Client: How does a binder cover exposed hydrophobic side chains when charged groups and bare backbone lie right beside them? That is the problem on this response regulatory domain-containing protein from an unclassified Devosia.

The target sequence is: MTTLAGKHILVLEDEYLLAMEVVDALEELGAVVVGPAHRIDVALGLLDGSRMDAALLDVNIGGLPSTPVAKRLQDLGIPIVYATGYGVQADVAPGSAIIDKPYTLEQMSAALFTAINGR

My starting minibinder, 92 residues long, is: DVNLDEYVEFVEEMEEKLEGLEEAFRDRMSDENRKEVRVFKRVAIKIKKLIKLLEAGDEDEEEREELERMLISYGSFLSDLLDFLKESIANQ

Consultant: It lays its second and third helices across the site. Every structure and outcome here is computed by prediction, with no assay behind it. Each variant builds on the best design so far, the incumbent, and is compared with it.

Client: On the binder's third helix, Glu66 hydrogen-bonds to target His8. Would histidine in place of Glu66 loosen the grip?

Consultant: No, the predicted grip stays the same. His66 rests against target Val32, and binder Met70 gains contact with target Val33 through Gly35, while binder Asp80 loses a backbone hydrogen bond to target Tyr16. The changes may cancel, and the starting design remains the incumbent.

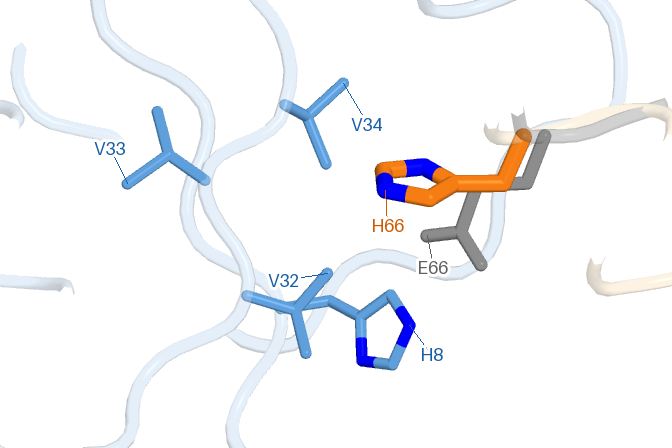
Histidine in place of Glu66 near target His8 and Val32, with the old side chain gray, the new one orange and target residues blue. In every panel, a dashed line is a polar contact in that particular model; only those that persist from model to model count as bonds in the text.

Client: Further along that helix, Ser73 hydrogen-bonds to the backbone of target Pro36 and touches target Leu46. Is alanine in place of Ser73 a gain-of-affinity substitution?

Consultant: Yes, predicted affinity improves, and this becomes the incumbent. Ala73 gives up the hydrogen bond but keeps the Leu46 contact. A methyl group probably suits that nonpolar neighbor better than a hydroxyl, and alanine also favors helices.

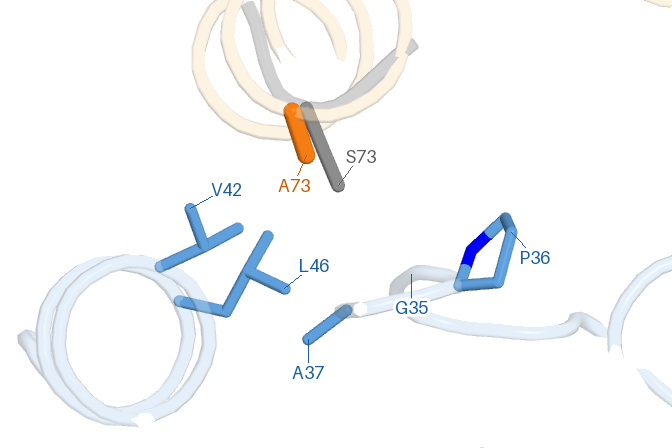
Alanine in place of Ser73, with target Pro36 and Leu46.

Client: Val43, on the second helix, lies against target Met20, and Glu66 bonds to His8. Is binding better with leucine in place of Val43 and glutamine in place of Glu66, or not?

Consultant: Not better; it is predicted to be worse, so neither stays. Gln66 reaches target Ser50 and the Arg51 backbone, but Leu43 finds no lasting contact, and binder Phe77 also comes away from Met20. Poorer coverage of that methionine is a plausible cause, though the two substitutions can't be separated here.

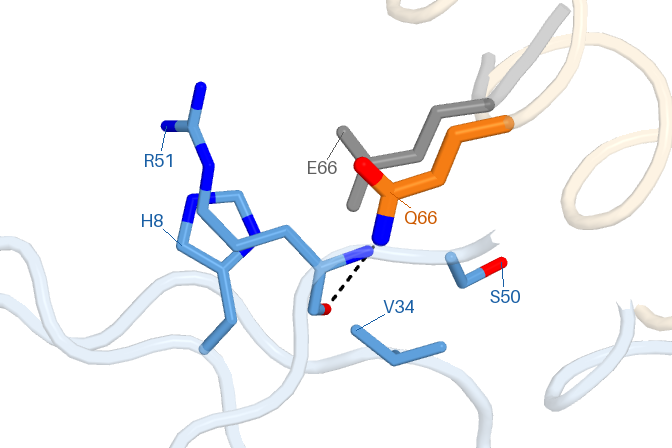
Glutamine in place of Glu66, with target His8, Ser50 and Arg51.

Client: Ala73 sits against target Leu46. Is it correct to say that phenylalanine in place of Ala73 outperforms the incumbent?

Consultant: Incorrect; it is predicted to underperform by a wide margin. The variant has no reliable bound arrangement, so its contacts can't be read. The likely trouble is a ring too bulky for the space where the helix meets the target. Alanine stays.

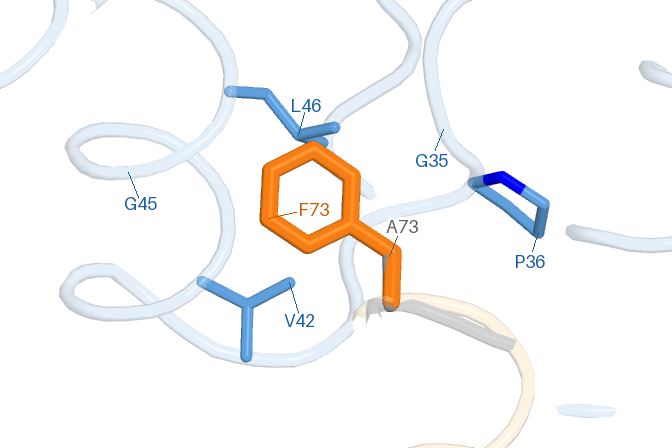
Phenylalanine in place of Ala73, laid onto the earlier design's pose, with target Pro36, Val42 and Leu46.

Client: Next door, Tyr74 leans on target Pro36. With aspartate in place of Tyr74, does the binder hold on any differently?

Consultant: Not really; the modelled hold is as before, and tyrosine stays. Asp74 only grazes target Gly35, and the second helix loses some packing on target Leu17 and Met20. New contacts may compensate: binder Lys46 bonds to the Gly35 backbone, and binder Arg69 meets target Asp48.

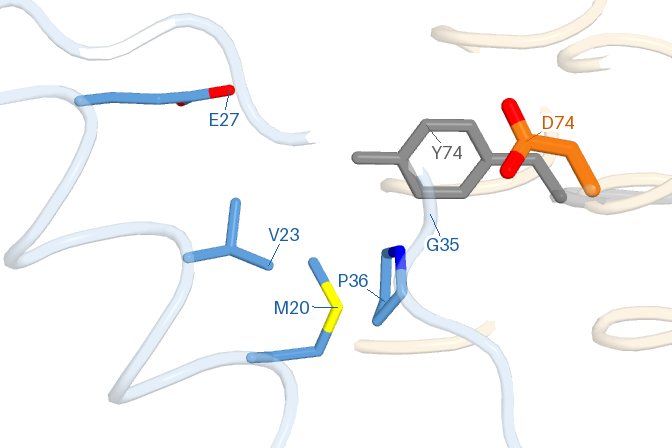
Aspartate in place of Tyr74, with target Met20, Gly35 and Pro36.

Client: Ser76, also on the third helix, hydrogen-bonds to target Arg39. Would alanine in place of Ser76 cost any grip?

Consultant: No, the computed grip is about equal, so the incumbent stands. Ala76 just brushes target His38 and Val42. The lost bond seems to be worth little, perhaps because binder Asp80 already pairs with Arg39.

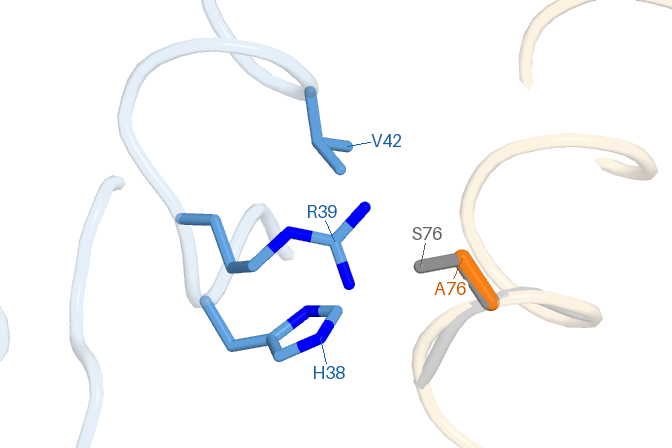
Alanine in place of Ser76, with target His38, Arg39 and Val42.

Client: On the second helix, Glu36 touches target Leu17. Does tyrosine in place of Glu36 gain affinity?

Consultant: Yes, predicted affinity rises, giving a new incumbent. Tyr36 lies against target Tyr16 and Leu17 and hydrogen-bonds to target Glu15. Tyrosine seems to fit both demands of this spot: a ring for the hydrophobic pair, and a donor for a carboxylate that glutamate would tend to repel.

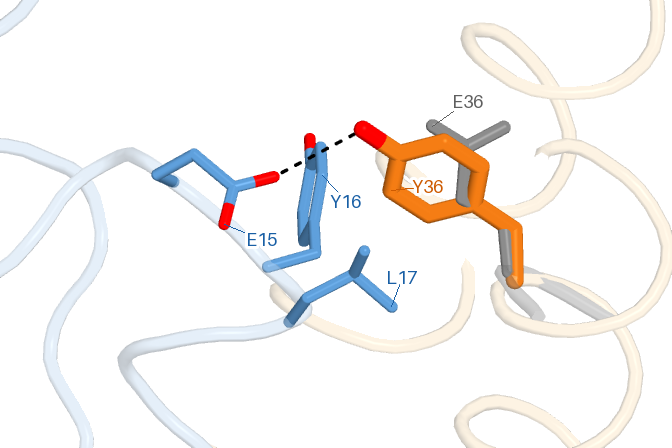
Tyrosine in place of Glu36, with target Glu15, Tyr16 and Leu17.

Client: Arg42, on the second helix, forms a salt bridge with target Asp24, while Met70, on the third, only skims target Val33 and Leu46. Is binding better with lysine in place of Arg42 and asparagine in place of Met70?

Consultant: Better, yes, by prediction, and both carry forward. Lys42 keeps the salt bridge and packs against Met20 and Asp24. Asn70 hydrogen-bonds to the backbone of target Val33 and Gly35, and binder Glu66 moves from His8 to Arg51. A short amide is a natural partner for exposed backbone, but the credit belongs to the pair.

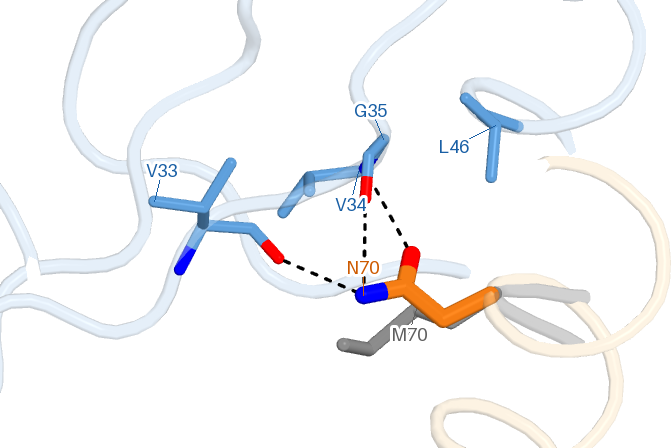
Asparagine in place of Met70, with target Val33, Val34 and Gly35.

Client: Lys35, on the second helix, touches target Leu17, and Glu66 now makes a salt bridge and a backbone hydrogen bond with target Arg51. Do arginine in place of Lys35 and histidine in place of Glu66 outperform the incumbent?

Consultant: No, predicted performance is on par, and neither is kept. Arg35 still touches Leu17, and His66 settles on target Val32 and Val34. Binder Arg69 trades its bonds to target Gly49 and Ser50 for one to the Gly45 backbone and contact with Asp48. This edge apparently allows comparable alternative arrangements.

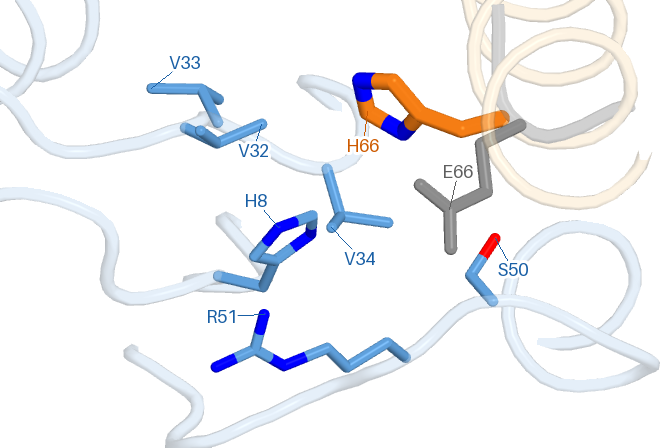
Histidine in place of Glu66, with target Val32, Val34 and Arg51.

Client: Phe77, on the third helix, touches target Tyr16, Ala19, Met20, Pro36 and His38. Does methionine in place of Phe77 change the hold?

Consultant: Not appreciably, in the prediction, so phenylalanine remains. Met77 keeps Tyr16, Pro36 and His38, and binder Val39 gains Tyr16, though Asp80 loses its backbone bond there. A flexible hydrophobic chain seems to fill enough of the space.

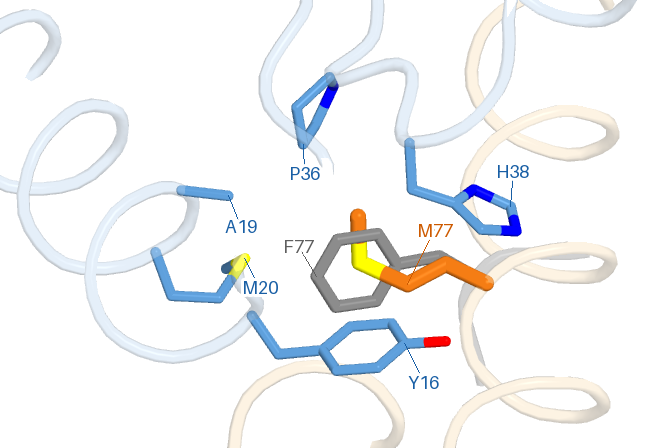
Methionine in place of Phe77, with target Tyr16, Met20, Pro36 and His38.

Client: With Glu66 still paired to Arg51, would histidine in place of Glu66 alone weaken the grip?

Consultant: No, the expected grip is unchanged, as is the incumbent. His66 again lies on Val32 and Val34, and Arg69 makes the same switch. That switch therefore follows the histidine, and the new packing may offset the lost salt bridge.

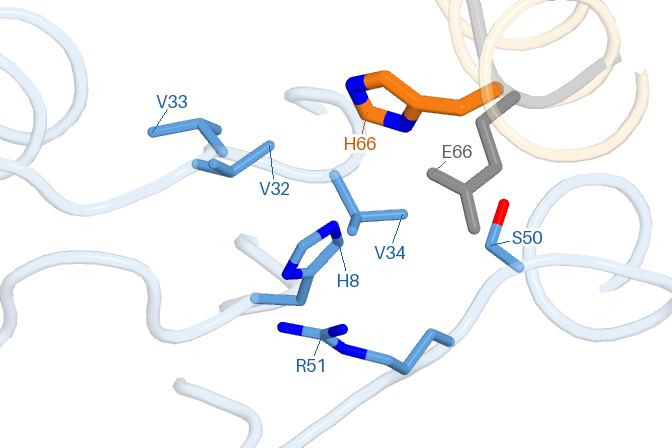
Histidine in place of Glu66 as a single substitution, with target Val32, Val34 and Arg51.

Client: Lys35 touches Leu17, and Ala73 touches Leu46. Do isoleucine in place of Lys35 and methionine in place of Ala73 raise affinity?

Consultant: No, they reduce predicted affinity, and both are dropped. Ile35 keeps Leu17, but Met73 lies on target Gly35 and Pro36 rather than Leu46. Binder Arg69 loses Leu46 too, Glu66 loses its backbone bond, and Lys42 packs less on Asp24, despite some gains near target Glu15 and Tyr16. Crowding at 73 would fit the phenylalanine result, although isoleucine may contribute.

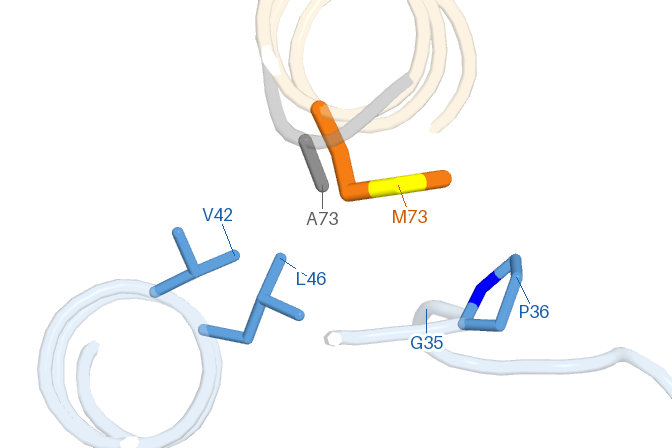
Methionine in place of Ala73, with target Gly35, Pro36 and Leu46.

Client: Lys42 lies on target Met20 and forms a salt bridge with Asp24. Is binding better with glutamate in place of Lys42, or not?

Consultant: Not better; it is predicted to be unchanged, and lysine stays. Glu42 still touches Met20 but puts a negative charge close to Asp24. The contacts don't explain why that costs so little.

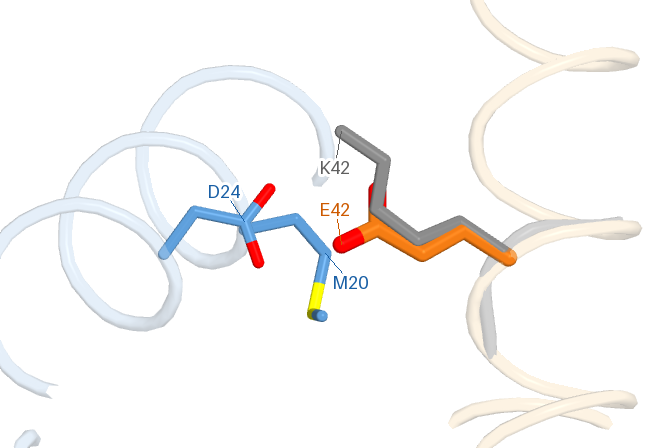
Glutamate in place of Lys42, with target Met20 and Asp24.

Client: Ser76 still bonds to Arg39. Does alanine in place of Ser76 outperform the present incumbent?

Consultant: No, they are on par in the prediction, so serine is retained. Ala76 makes only glancing contact with target His38, Arg39 and Val42. The hydroxyl looks dispensable in this background too.

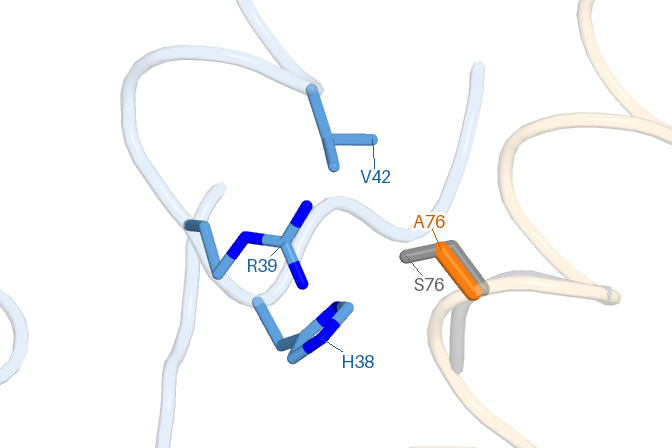
Alanine in place of Ser76, beside target His38, Arg39 and Val42.

Client: Glu66 pairs with Arg51, and Phe84, late in the third helix, rests on target Tyr16. With glutamine in place of Glu66 and tyrosine in place of Phe84, is the hold any different?

Consultant: Not really; the computed hold is similar, and neither is adopted. Tyr84 keeps the contact with Tyr16, as a similar ring might. Gln66 bonds to target Ser50, while Arg69 loses its bonds to Gly49 and Ser50. Glutamine's apparent tolerance here hints that Leu43 was the earlier liability, though the backgrounds differ.

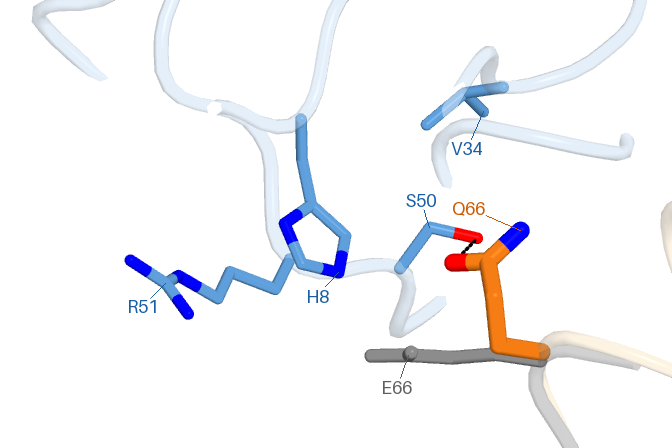
Glutamine in place of Glu66, beside target Ser50 and Arg51.

Client: Lys35 lies on Leu17. Would arginine in place of Lys35 alone lose grip?

Consultant: No, the predicted grip is about the same, and lysine remains. Arg35 makes the same contact, probably because either residue offers the leucine a long aliphatic stem.

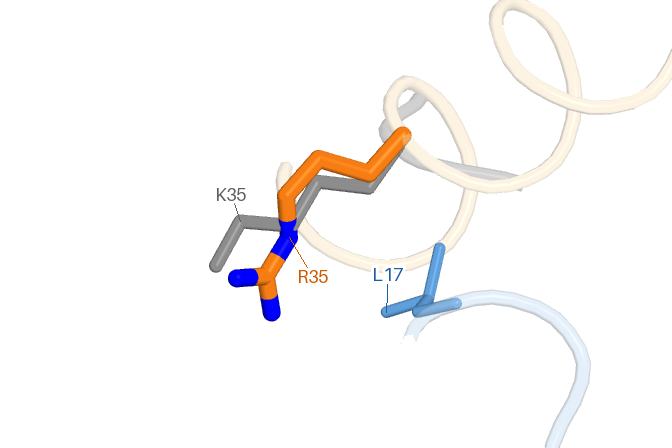
Arginine in place of Lys35, with target Leu17.

Client: The binder's Gly20, in its first helix, and Asp60, in a loop, have no consistent contact with the target. Do alanine in place of Gly20 and serine in place of Asp60 gain affinity?

Consultant: No, predicted affinity is unchanged, and the incumbent stands. Neither new residue engages the target, which likely explains it.

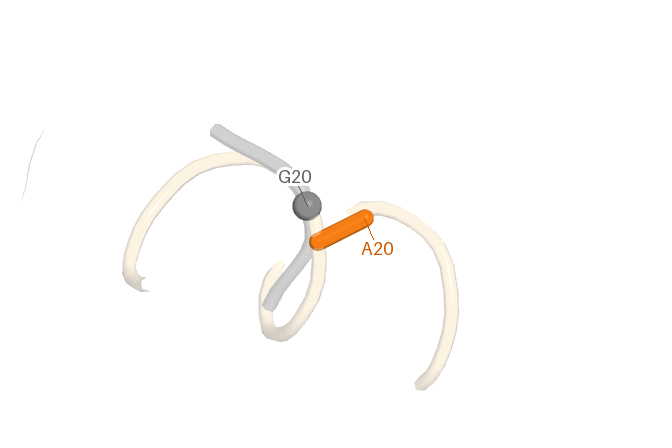
Alanine in place of Gly20, with no target residue near enough to draw.

Client: Which design comes out best?

Consultant: The one carrying Tyr36, Lys42, Asn70 and Ala73. It is predicted to bind far better than the start, with a confidently modelled interface.

Its sequence is: DVNLDEYVEFVEEMEEKLEGLEEAFRDRMSDENRKYVRVFKKVAIKIKKLIKLLEAGDEDEEEREELERNLIAYGSFLSDLLDFLKESIANQ

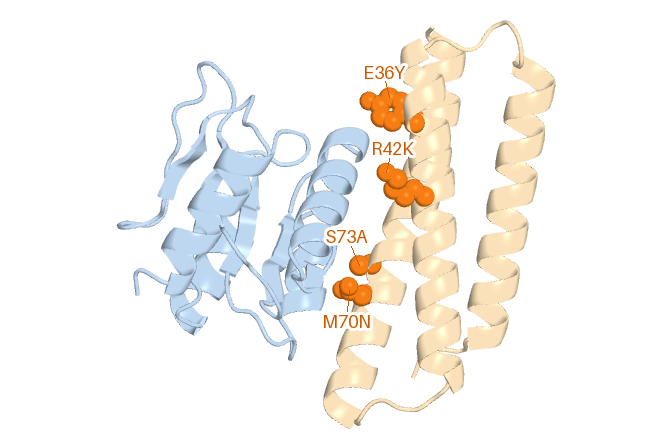
The whole final complex, with the target pale blue, the binder pale orange and the side chains that differ from the start as orange spheres.

Client: So what does this target want from a binder?

Consultant: The predictions favor nonpolar cover over target Tyr16, Leu17, Met20 and Pro36, supplied by binder Val39, Val43, Tyr74, Phe77, Leu81 and Phe84, although 77 accepts methionine and 74 even aspartate. They favor tyrosine at binder position 36, combining a ring with a hydrogen bond to target Glu15, and a small nonpolar residue at 73, against target Leu46. Asn70, bonding to target backbone, is favored together with Lys42.

Around these, binder Lys46 pairs with target Asp24 and Glu27, and binder Asp80 with target His38 and Arg39, though neither is varied. Binder positions 35, 42, 66 and 76 tolerate some change, so a salt bridge or hydrogen bond there need not mean better predicted binding. Avoid bulk at 73 above all, and be wary of enlarging Val43.